Antibody Fv variants against Sinorhizobium fredii y4jI

The target was the uncharacterized protein y4jI from Sinorhizobium fredii.

Target sequence: MAPSGRSKTASPLTGRSAVVPWGRLASHWSMTMSKEAGKGDNHGGGPGKIEIIVVVNGQPTQVEANPNQPLHVVRTKALENTQNVAQPAENWEFKDEAGTLLDADKKIGDFGFANTGTLFLSLKAGVAGA

Starting Fv, with heavy (HC) and light (LC) chains each numbered sequentially: VH: QVQLVQSGAEVKKPGASVKVSCKGSGYSIIEILIHWVRQAPGQRLEWIGEILAILGTPKYNQKFKGRVTLTVDISASTAYMELSSLRSEDTAVYYCARLSTLSKSDKLDIWGQGTLVTVSS VL: DVVMTQSPLSLPVTPGEPASISCRSSQSLLLYNGKNQLNWYLQKPGQSPQLLIYGASNRASGVPDRFSGSGSGTDFTLKISRVEAEDVGVYYCMQTYSKPLTFGQGTKVEIK

Computed backbone of the complex, before any changes:
């Protein structure tokens, strides 16, 4: 069930060359109900909302959240968006760009984002090949 | 290390379209928002829109809705801004700039060199 | 849209003297995380803008400590403690609180 582009971003945080082959990302992106509706949103991601980019095993998705929600709400949405529903959401863990494990029960606002941020989501250690 | 290099100056007639390119190097495509900003002679800087490079998801300033299209060619590490139905008031220097989504602050820290678009009859 | 208003719009200076630029926003730029979403840029003649200050008061990497930012909410100030010849150009404040991102009119700093 894993997407064909398993970890094309093996160096997800600081790669000096960030080019990812279009074909591999594009096949996944065509299934991700594009929100590209061409809208110029005059009311951006201001004080009530944070745009979180979640990289789920190398597959990016975007989740809109507010600072008072727990981080696991973002986990659920990101897994749904990327079709990673074979494992319970609780088997997945968040890390930041430094690889620090994040507590999914804390409020999103406790992590200090401004209007946007990037987080990484992968299966917990010991969840064999699931 | 991160650089944005834009395409050269353009001269256009009213009613035409222009497509400006912005080629990047030295950054991760997952963590980049590319913003577009213009500066007409003697005027303040004006935000046109942004695009999340990895998803190709644009957001636009309402002022330009219907006339601007932002796109990304990931394989070429290049973002594009196309502005249609050009008017003399669109004469400006057009900049691309990046925002790293890994930062906990919304800073546009790397800018392209600018592309002069002149619209005259 | 958030309106950004700078003053003065023109600032002739003598090298070695201090300079101060004001920026006001039409609404508070203080985000939920307690940080003001305001940046300062310098556009030197013939160049693209370069970041000086982010989050109202944080100097960007490589920016000399003669530059400082202060303020909160709707009123912000950029100060240059001793202006140098290389500091000439147009200074802009920009808000990142909400989209569209908006800039002040610019303050032209020049040697008199």
């Amino acid at each position: 069930m894993a997407p064909s582009g398993r970890s094309k971003t093996a160096s997800p945080l600081t790669g000096r060359s960030a080019v990812v082959p279009w074909g591999r990302l594009a096949s996944h992106w065509s299934m991700t109900m594009s929100k590209e509706a061409g809208k110029g949103d005059n009311h951006g991601g201001g004080p009530g909302k944070i745009e979180i980019i979640v990289v789920v095993n190398g597959q990016p998705t975007q989740v809109e959240a507010n600072p008072n929600q727990p981080l696991h709400v973002v986990r659920t949405k990101a897994l749904e968006n990327t079709q990673n529903v074979a494992q319970p959401a609780e088997n997945w863990e968040f890390k930041d760009e430094a690889g620090t494990l994040l507590d999914a029960d804390k409020k999103i606002g406790d992590f200090g984002f401004a209007n946007t941020g990037t987080l990484f989501l992968s299966l917990k250690a010991g969840v064999a090949g699931a | 290390q991160v650089q944005l290099v834009q395409s050269g100056a353009e001269v256009k007639k009213p009613g035409a379209s222009v497509k400006v390119s912005c080629k990047g190097s030295g950054y991760s495509i997952i963590e980049i928002l590319i913003h577009w900003v213009r500066q007409a002679p003697g005027q303040r800087l004006e935000w046109i829109g942004e695009i999340l490079a990895i998803l190709g998801t644009p957001k636009y300033n309402q002022k330009f809705k219907g006339r601007v299209t932002l796109t990304v060619d990931i394989s070429a590490s290049t973002a594009y801004m196309e502005l249609s139905s050009l008017r003399s008031e669109d004469t400006a220097v057009y900049y691309c700039a990046r925002l790293s989504t890994l930062s906990k602050s919304d800073k546009l820290d790397i800018w392209g060199q600018g592309t002069l678009v002149t619209v005259s009859s | 849209d958030v309106v950004m208003t700078q003053s003065p719009l023109s600032l002739p200076v003598t090298p070695g003297e201090p300079a101060s630029i004001s920026c006001r926003s039409s609404q508070s730029l203080l985000l939920y995380n307690g940080k003001n979403q305001l940046n300062w840029y310098l556009q030197k003649p013939g160049q693209s803008p370069q970041l000086l200050i982010y989050g109202a008061s944080n100097r960007a990497s490589g920016v000399p400590d003669r530059f400082s930012g202060s303020g909160s909410g709707t009123d912000f100030t950029l100060k240059i403690s001793r202006v140098e010849a290389e500091d000439v150009g147009v200074y802009y404040c920009m808000q990142t609180y909400s989209k569209p991102l908006t800039f002040g009119q610019g303050t032209k700093v020049e040697i008199k």

Every structure and outcome here was computed, and none was measured in an experiment.

The first step scored HC G26->W + HC I29->W + LC L31->I against the starting design, the current lead. Predicted verdict: neutral. Neither tryptophan found a lasting partner, and HC position 29 gave up target V20. LC I31 rested on target A114 as leucine had, suggesting that either aliphatic shape suited that spot.

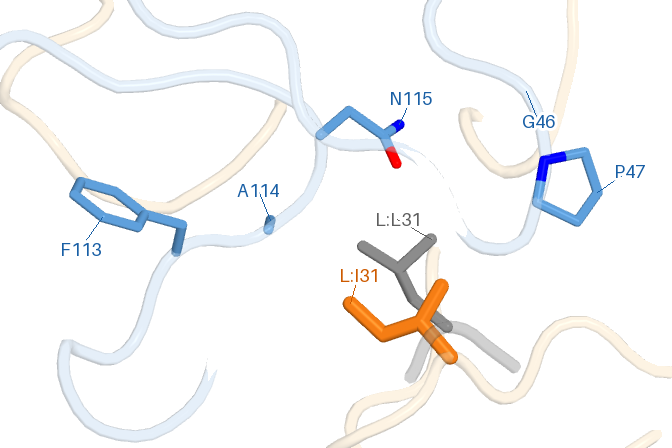
LC L31->I near target F113, A114 and N115, with the old side chain gray, the new one orange and the target blue. In every panel, a dashed line is a polar contact in that particular model; the text counts only contacts that most of the models share.

Next came HC E31->F + HC L33->I + HC T101->L. Predicted outcome: essentially unchanged affinity. HC E31 had only grazed target F120, whereas phenylalanine lay against target A18, V20, V55 and F120. HC L101 still met target I53 but lacked threonine's hydrogen bonds to target T118, and HC position 33 stayed marginal. New nonpolar contact may have offset the lost bonds.

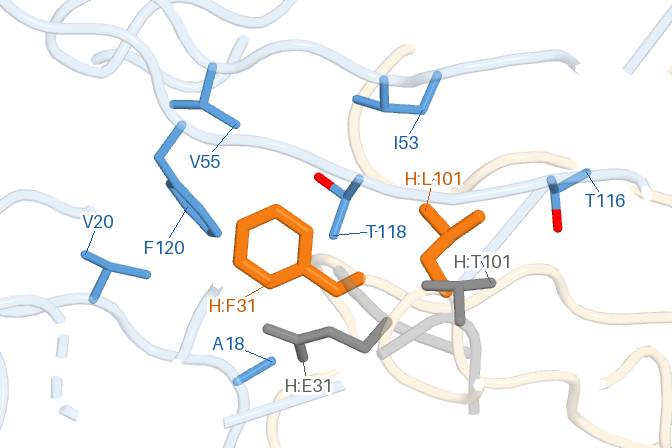
HC T101->L and HC E31->F with target V20, I53, V55, T118 and F120.

The HC I54->M + HC P58->E + HC L102->N variant was predicted to associate far less readily than the current lead. It could not be placed reliably on the target. HC I54 had covered target L25 and P60, HC L102 had covered target E97 and T118, and HC P58 had no regular partner. Disturbed hydrophobic packing was a plausible cause, but no single replacement could be blamed.

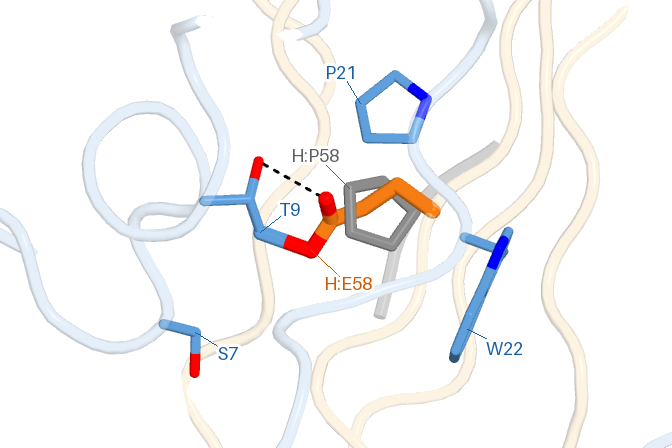
HC P58->E with target P21 and W22, the old binder overlaid on the new pose.

For HC S28->F + HC A53->M + HC S103->T, the predicted verdict was a loss. Replacing a peripheral serine, HC F28 reached target P21 and bonded backbone to backbone with target W22, while the other replacements made little or no contact. However, the pose moved, pulling HC L55 off target P60 and T61, which may have outweighed the additions.

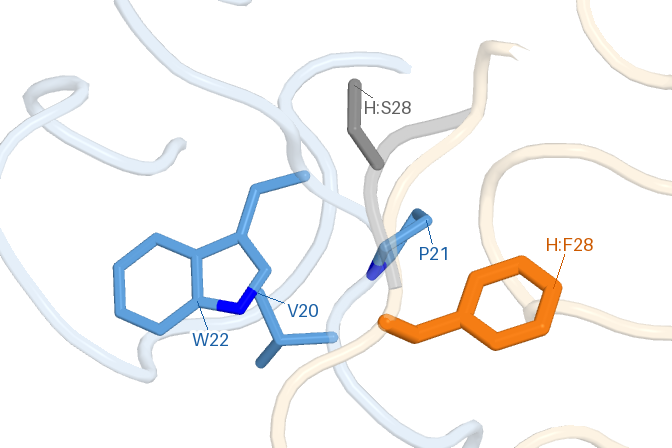
HC S28->F with target V20, P21 and W22, the old binder overlaid on the new pose.

The next step was HC I30->L + LC Y97->Q. Predicted outcome: a slight loss of affinity. HC position 30 went from brushing target I53, V55 and T118 to resting on target A10, S11 and P12. LC Q97 lost the tyrosine's contact with target P47. Contact near the target's N-terminus apparently offered little in return.

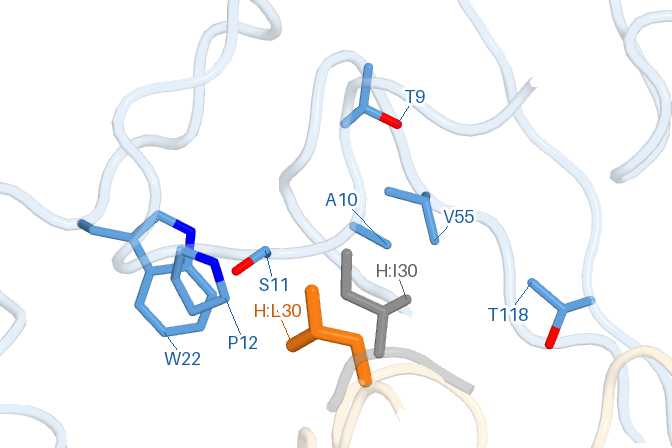
HC I30->L with target A10, S11, P12, V55 and T118.

With HC I29->F + HC P58->R + LC S98->Y, the Fv was predicted to associate less readily than the current lead. It adopted a different pose, in which HC F29 lacked isoleucine's contact with target V20, HC R58 had no steady partner and LC Y98 merely skimmed target M33. The added bulk may have disfavored the original arrangement.

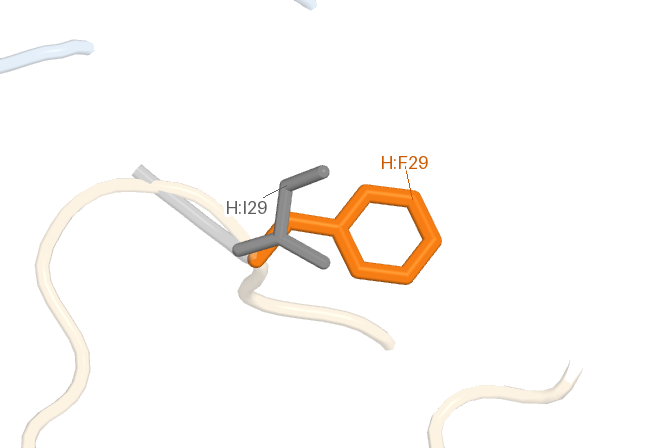
HC I29->F, the old binder overlaid on the new pose, with no target residue near enough to draw.

Scoring HC S28->M + HC S103->Q + LC P100->T gave a large predicted loss. The serines had been at the fringe of the interface, the proline outside it, and none of the new residues engaged the target. The damage looked indirect: as the pose moved, HC L55 left target P60, HC T101 lost its backbone pairing with target T118, and HC E31 approached the similarly charged target E97.

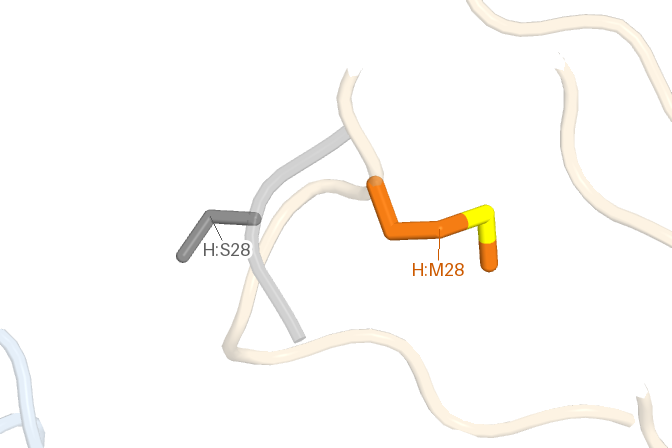
HC S28->M, the old binder overlaid on the new pose, with no target residue in drawing range.

HC T57->L was tried alone. Predicted outcome: no real change in affinity. Threonine had hardly reached target Q62, while leucine settled against both it and target H43. The position appeared to accept a larger nonpolar group without rewarding it.

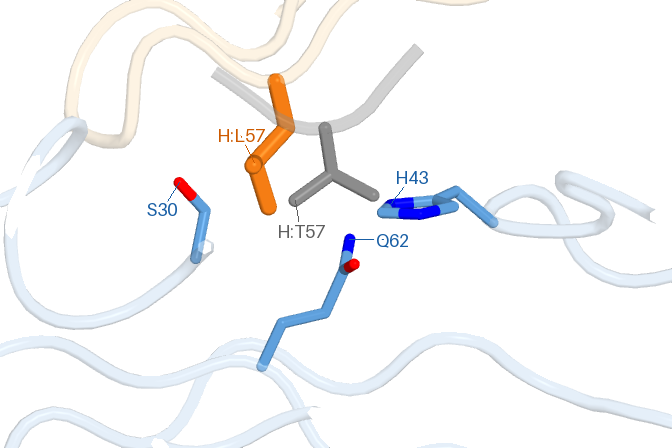
HC T57->L with target S30, H43 and Q62.

The LC L101->Y variant was expected to associate about as readily as the current lead. Leucine had no consistent contact, whereas the longer, hydroxyl-bearing tyrosine hydrogen-bonded to target N115. Meanwhile LC Y32 lost its packing against target F113, possibly cancelling the benefit.

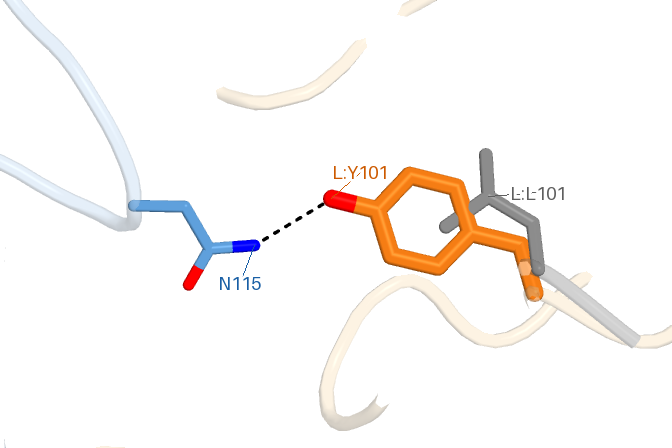
LC L101->Y with target N115.

The following step scored HC L33->K + LC L30->V + LC L101->Y. Predicted verdict: a gain, and this variant became the current lead. HC L33 had only brushed target T116, but lysine formed a salt bridge with target E51, which also lay near the acidic HC E50. A positive charge would suit such a spot. LC V30 made no steady contact, and LC Y101 repeated the bond to target N115 that had been neutral alone. The lysine was thus the likeliest contributor, although it was not isolated.

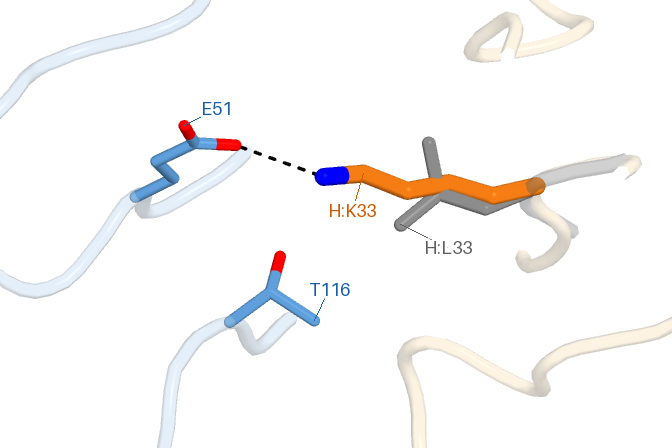
HC L33->K with target E51 and T116, the old binder overlaid on the new pose.

HC E31->F + LC S98->D followed. Predicted outcome: a gain of affinity, and both replacements were carried forward. Neither old residue had held the target. Now HC F31 lay on target V55, T118 and F120, a largely nonpolar surface likely better matched to a ring than a carboxylate, and LC D98 met target P47. Either could have helped, and the phenylalanine had earlier been part of a neutral combination.

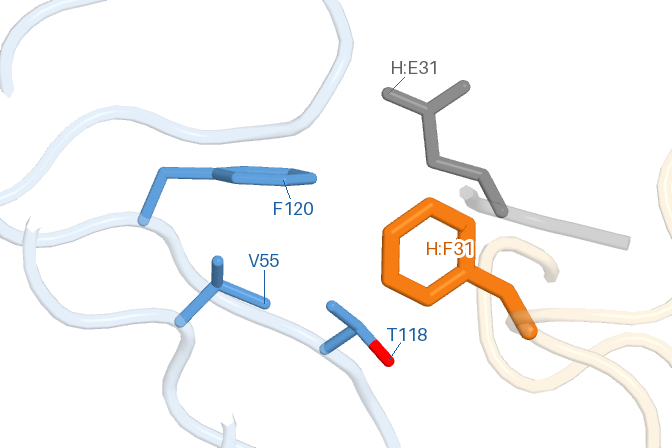
HC E31->F with target V55, T118 and F120.

The HC L102->N + LC Y97->I variant was predicted to associate much less readily than the current lead. HC L102 had nestled against target E97, T118 and F120, but asparagine left that patch and only grazed target R16. LC position 97 slid from target P47 to G45 and G46, and the altered pose also took HC F31 off target T118 and F120. Both combinations containing HC N102 fared very poorly, suggesting that a polar amide could not stand in for leucine there, although it was never tried alone.

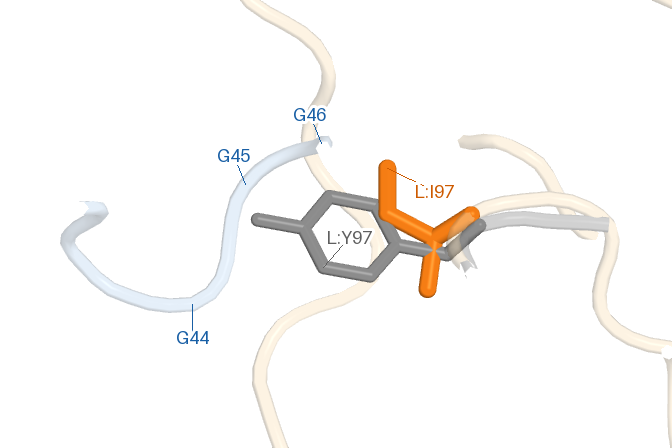
LC Y97->I with target G44, G45 and G46, the old binder overlaid on the new pose.

Another step scored HC I54->V + HC T101->A + LC D98->S. Predicted verdict: a loss. HC V54 kept target P60, but HC A101 lost threonine's side-chain bond to target T118 and its packing against target I53 and T116. LC position 98 traded target P47 for contact and a hydrogen bond with target N42. The truncated threonine was a plausible cause, though the other replacements could have contributed.

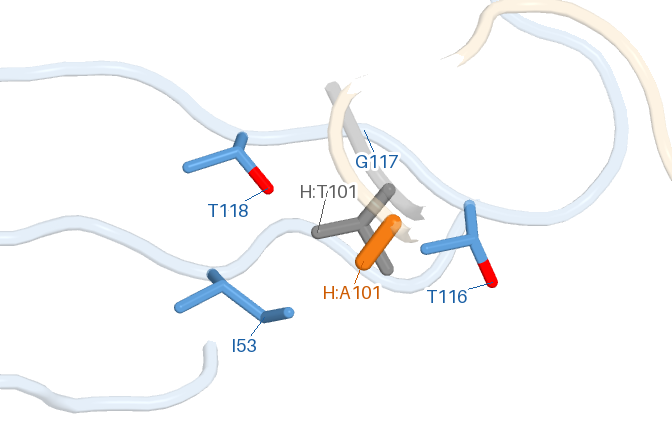
HC T101->A with target I53, T116, G117 and T118.

HC I32->D was then tried alone. Predicted outcome: a gain of affinity, making this variant the current lead. Neither isoleucine nor aspartate had a regular partner on the target, so direct contacts did not explain the result. Their neighbors did move: HC I30 reached target W29, HC F31 exchanged target V55 for L25, and HC K33 leaned on target T116. The aspartate may have acted by changing how the first HC loop sat against the target.

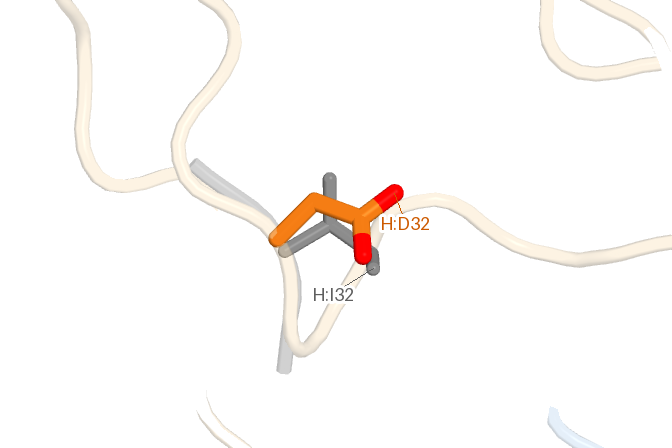
HC I32->D, the old binder overlaid on the new pose, with no target residue close enough to show.

With HC L52->S + HC T101->N + HC D106->Y, the Fv was expected to associate less readily than the current lead. The small serine scarcely reached target I53, which leucine had covered. HC N101 also left that isoleucine, although it hydrogen-bonded to target T116, G117 and T118. HC Y106 rested on target N115 and T116 without aspartate's bonds to N115. The new polar contacts apparently did not make up for what was given up.

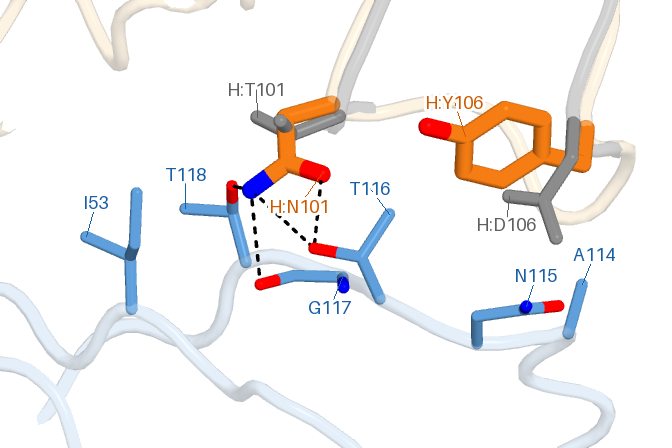
HC T101->N and HC D106->Y with target I53, N115, T116, G117 and T118, the old binder overlaid on the new pose.

For HC I30->W + HC L52->M, the predicted verdict was neutral. Isoleucine had touched target A26 and W29, while tryptophan spread along target L25 to W29 and bonded to the backbone of A26. HC M52 covered target I53 as leucine had. However, HC F31 left target L25 and HC I54 left target W29, so the large ring may simply have taken over contacts from other residues.

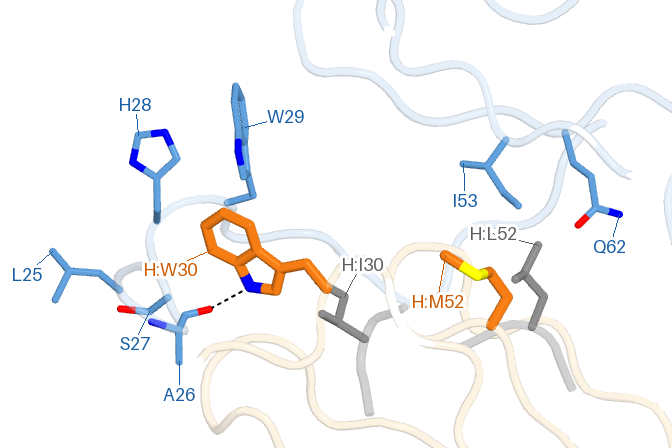
HC I30->W and HC L52->M with target L25, A26, W29 and I53.

The next step tested HC T101->A by itself. Predicted outcome: a slight loss of affinity. Alanine preserved the backbone pairing with target T118 but lost the hydroxyl's bond to it and the packing against target I53 and G117. The threonine side chain therefore seemed to add modestly to an interaction that the main chain could hold without it.

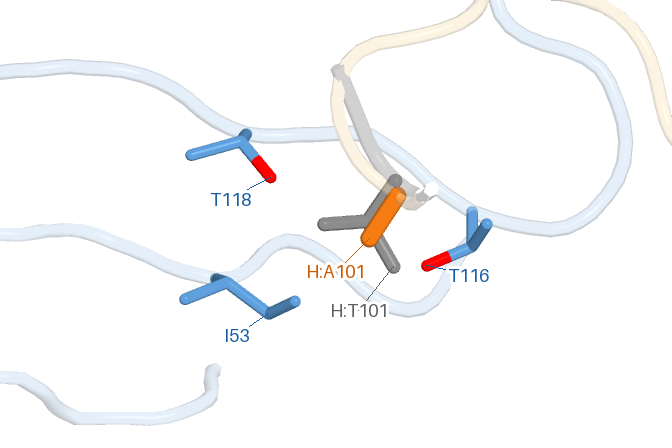
HC T101->A with target I53, T116 and T118, the old binder overlaid on the new pose.

The HC D106->Q variant was predicted to associate about as readily as the current lead. Aspartate had hydrogen-bonded to both the backbone and side chain of target N115, whereas glutamine only lay against that residue. Those bonds may have been dispensable, or offset by new contacts from HC V2 and Y27 around target P12.

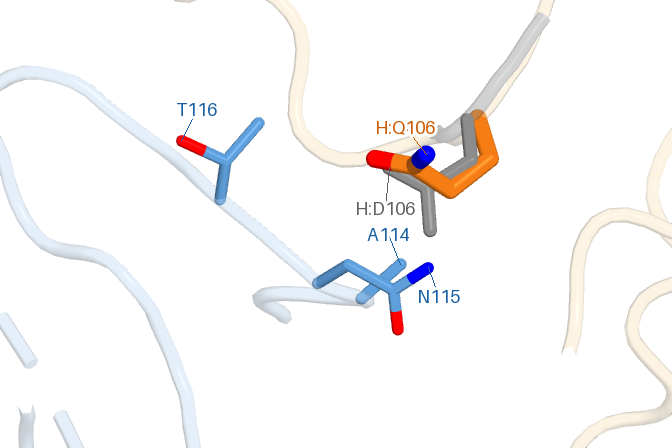
HC D106->Q with target A114, N115 and T116, the old binder overlaid on the new pose.

Scoring LC Y97->V gave a neutral prediction. Tyrosine had rested on target P47, while the shorter valine only skimmed target G44. The ring thus appeared unnecessary in this background, which added to the suspicion that HC L102->N had driven the large loss when paired with LC Y97->I.

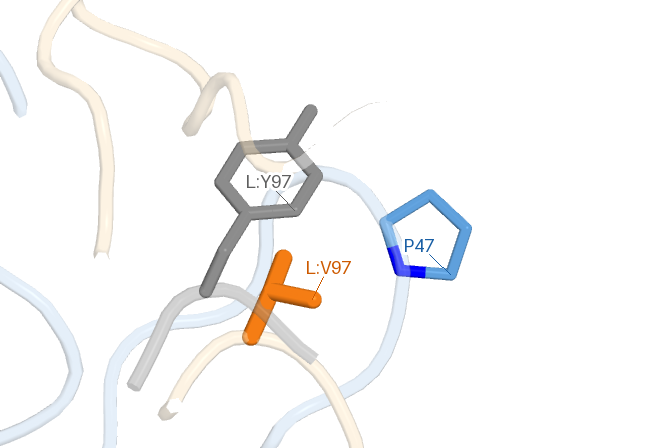
LC Y97->V with target P47.

The best design overall was the one reached with HC I32->D. Relative to the start it carried HC E31->F + HC I32->D + HC L33->K + LC L30->V + LC S98->D + LC L101->Y. It ranked far above the starting design in the predictions, and its interface was modelled with confidence.

Final Fv: VH: QVQLVQSGAEVKKPGASVKVSCKGSGYSIIFDKIHWVRQAPGQRLEWIGEILAILGTPKYNQKFKGRVTLTVDISASTAYMELSSLRSEDTAVYYCARLSTLSKSDKLDIWGQGTLVTVSS VL: DVVMTQSPLSLPVTPGEPASISCRSSQSLVLYNGKNQLNWYLQKPGQSPQLLIYGASNRASGVPDRFSGSGSGTDFTLKISRVEAEDVGVYYCMQTYDKPYTFGQGTKVEIK

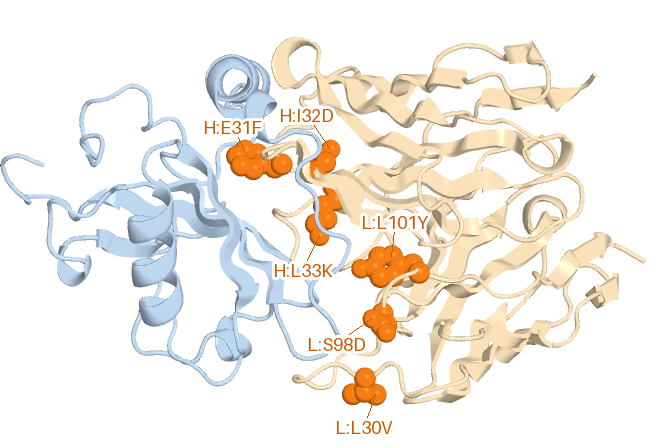
The whole final complex, with the target pale blue, the binder pale orange and the side chains that differ from the start as orange spheres.

Overall, the predictions favored nonpolar coverage of the target's strands: HC L52 or methionine on target I53, HC I54 and L55 around target P60, and HC F31 and L102 over target T118 and F120. Threonine appeared well suited to HC position 101, where it combined packing with backbone and side-chain bonds to target T118. The favored designs also met target E51 with lysines at HC positions 33 and 59, while HC K104 and LC Y32, N33 and K35 bonded to the backbone of target F111 to F113, though only the lysine at HC position 33 came from a tested replacement. Aspartate at HC position 32 gave the only isolated gain, apparently indirectly.

The predictions disfavored combinations that put small polar residues at HC positions 52 or 102, enlarged the serines at HC positions 28 and 103, or replaced HC P58. HC positions 57 and 106 and LC position 97 tolerated the single replacements tried. New contacts with the target's N-terminal stretch never accompanied a predicted gain, so they looked a poor trade for the packing on its strands.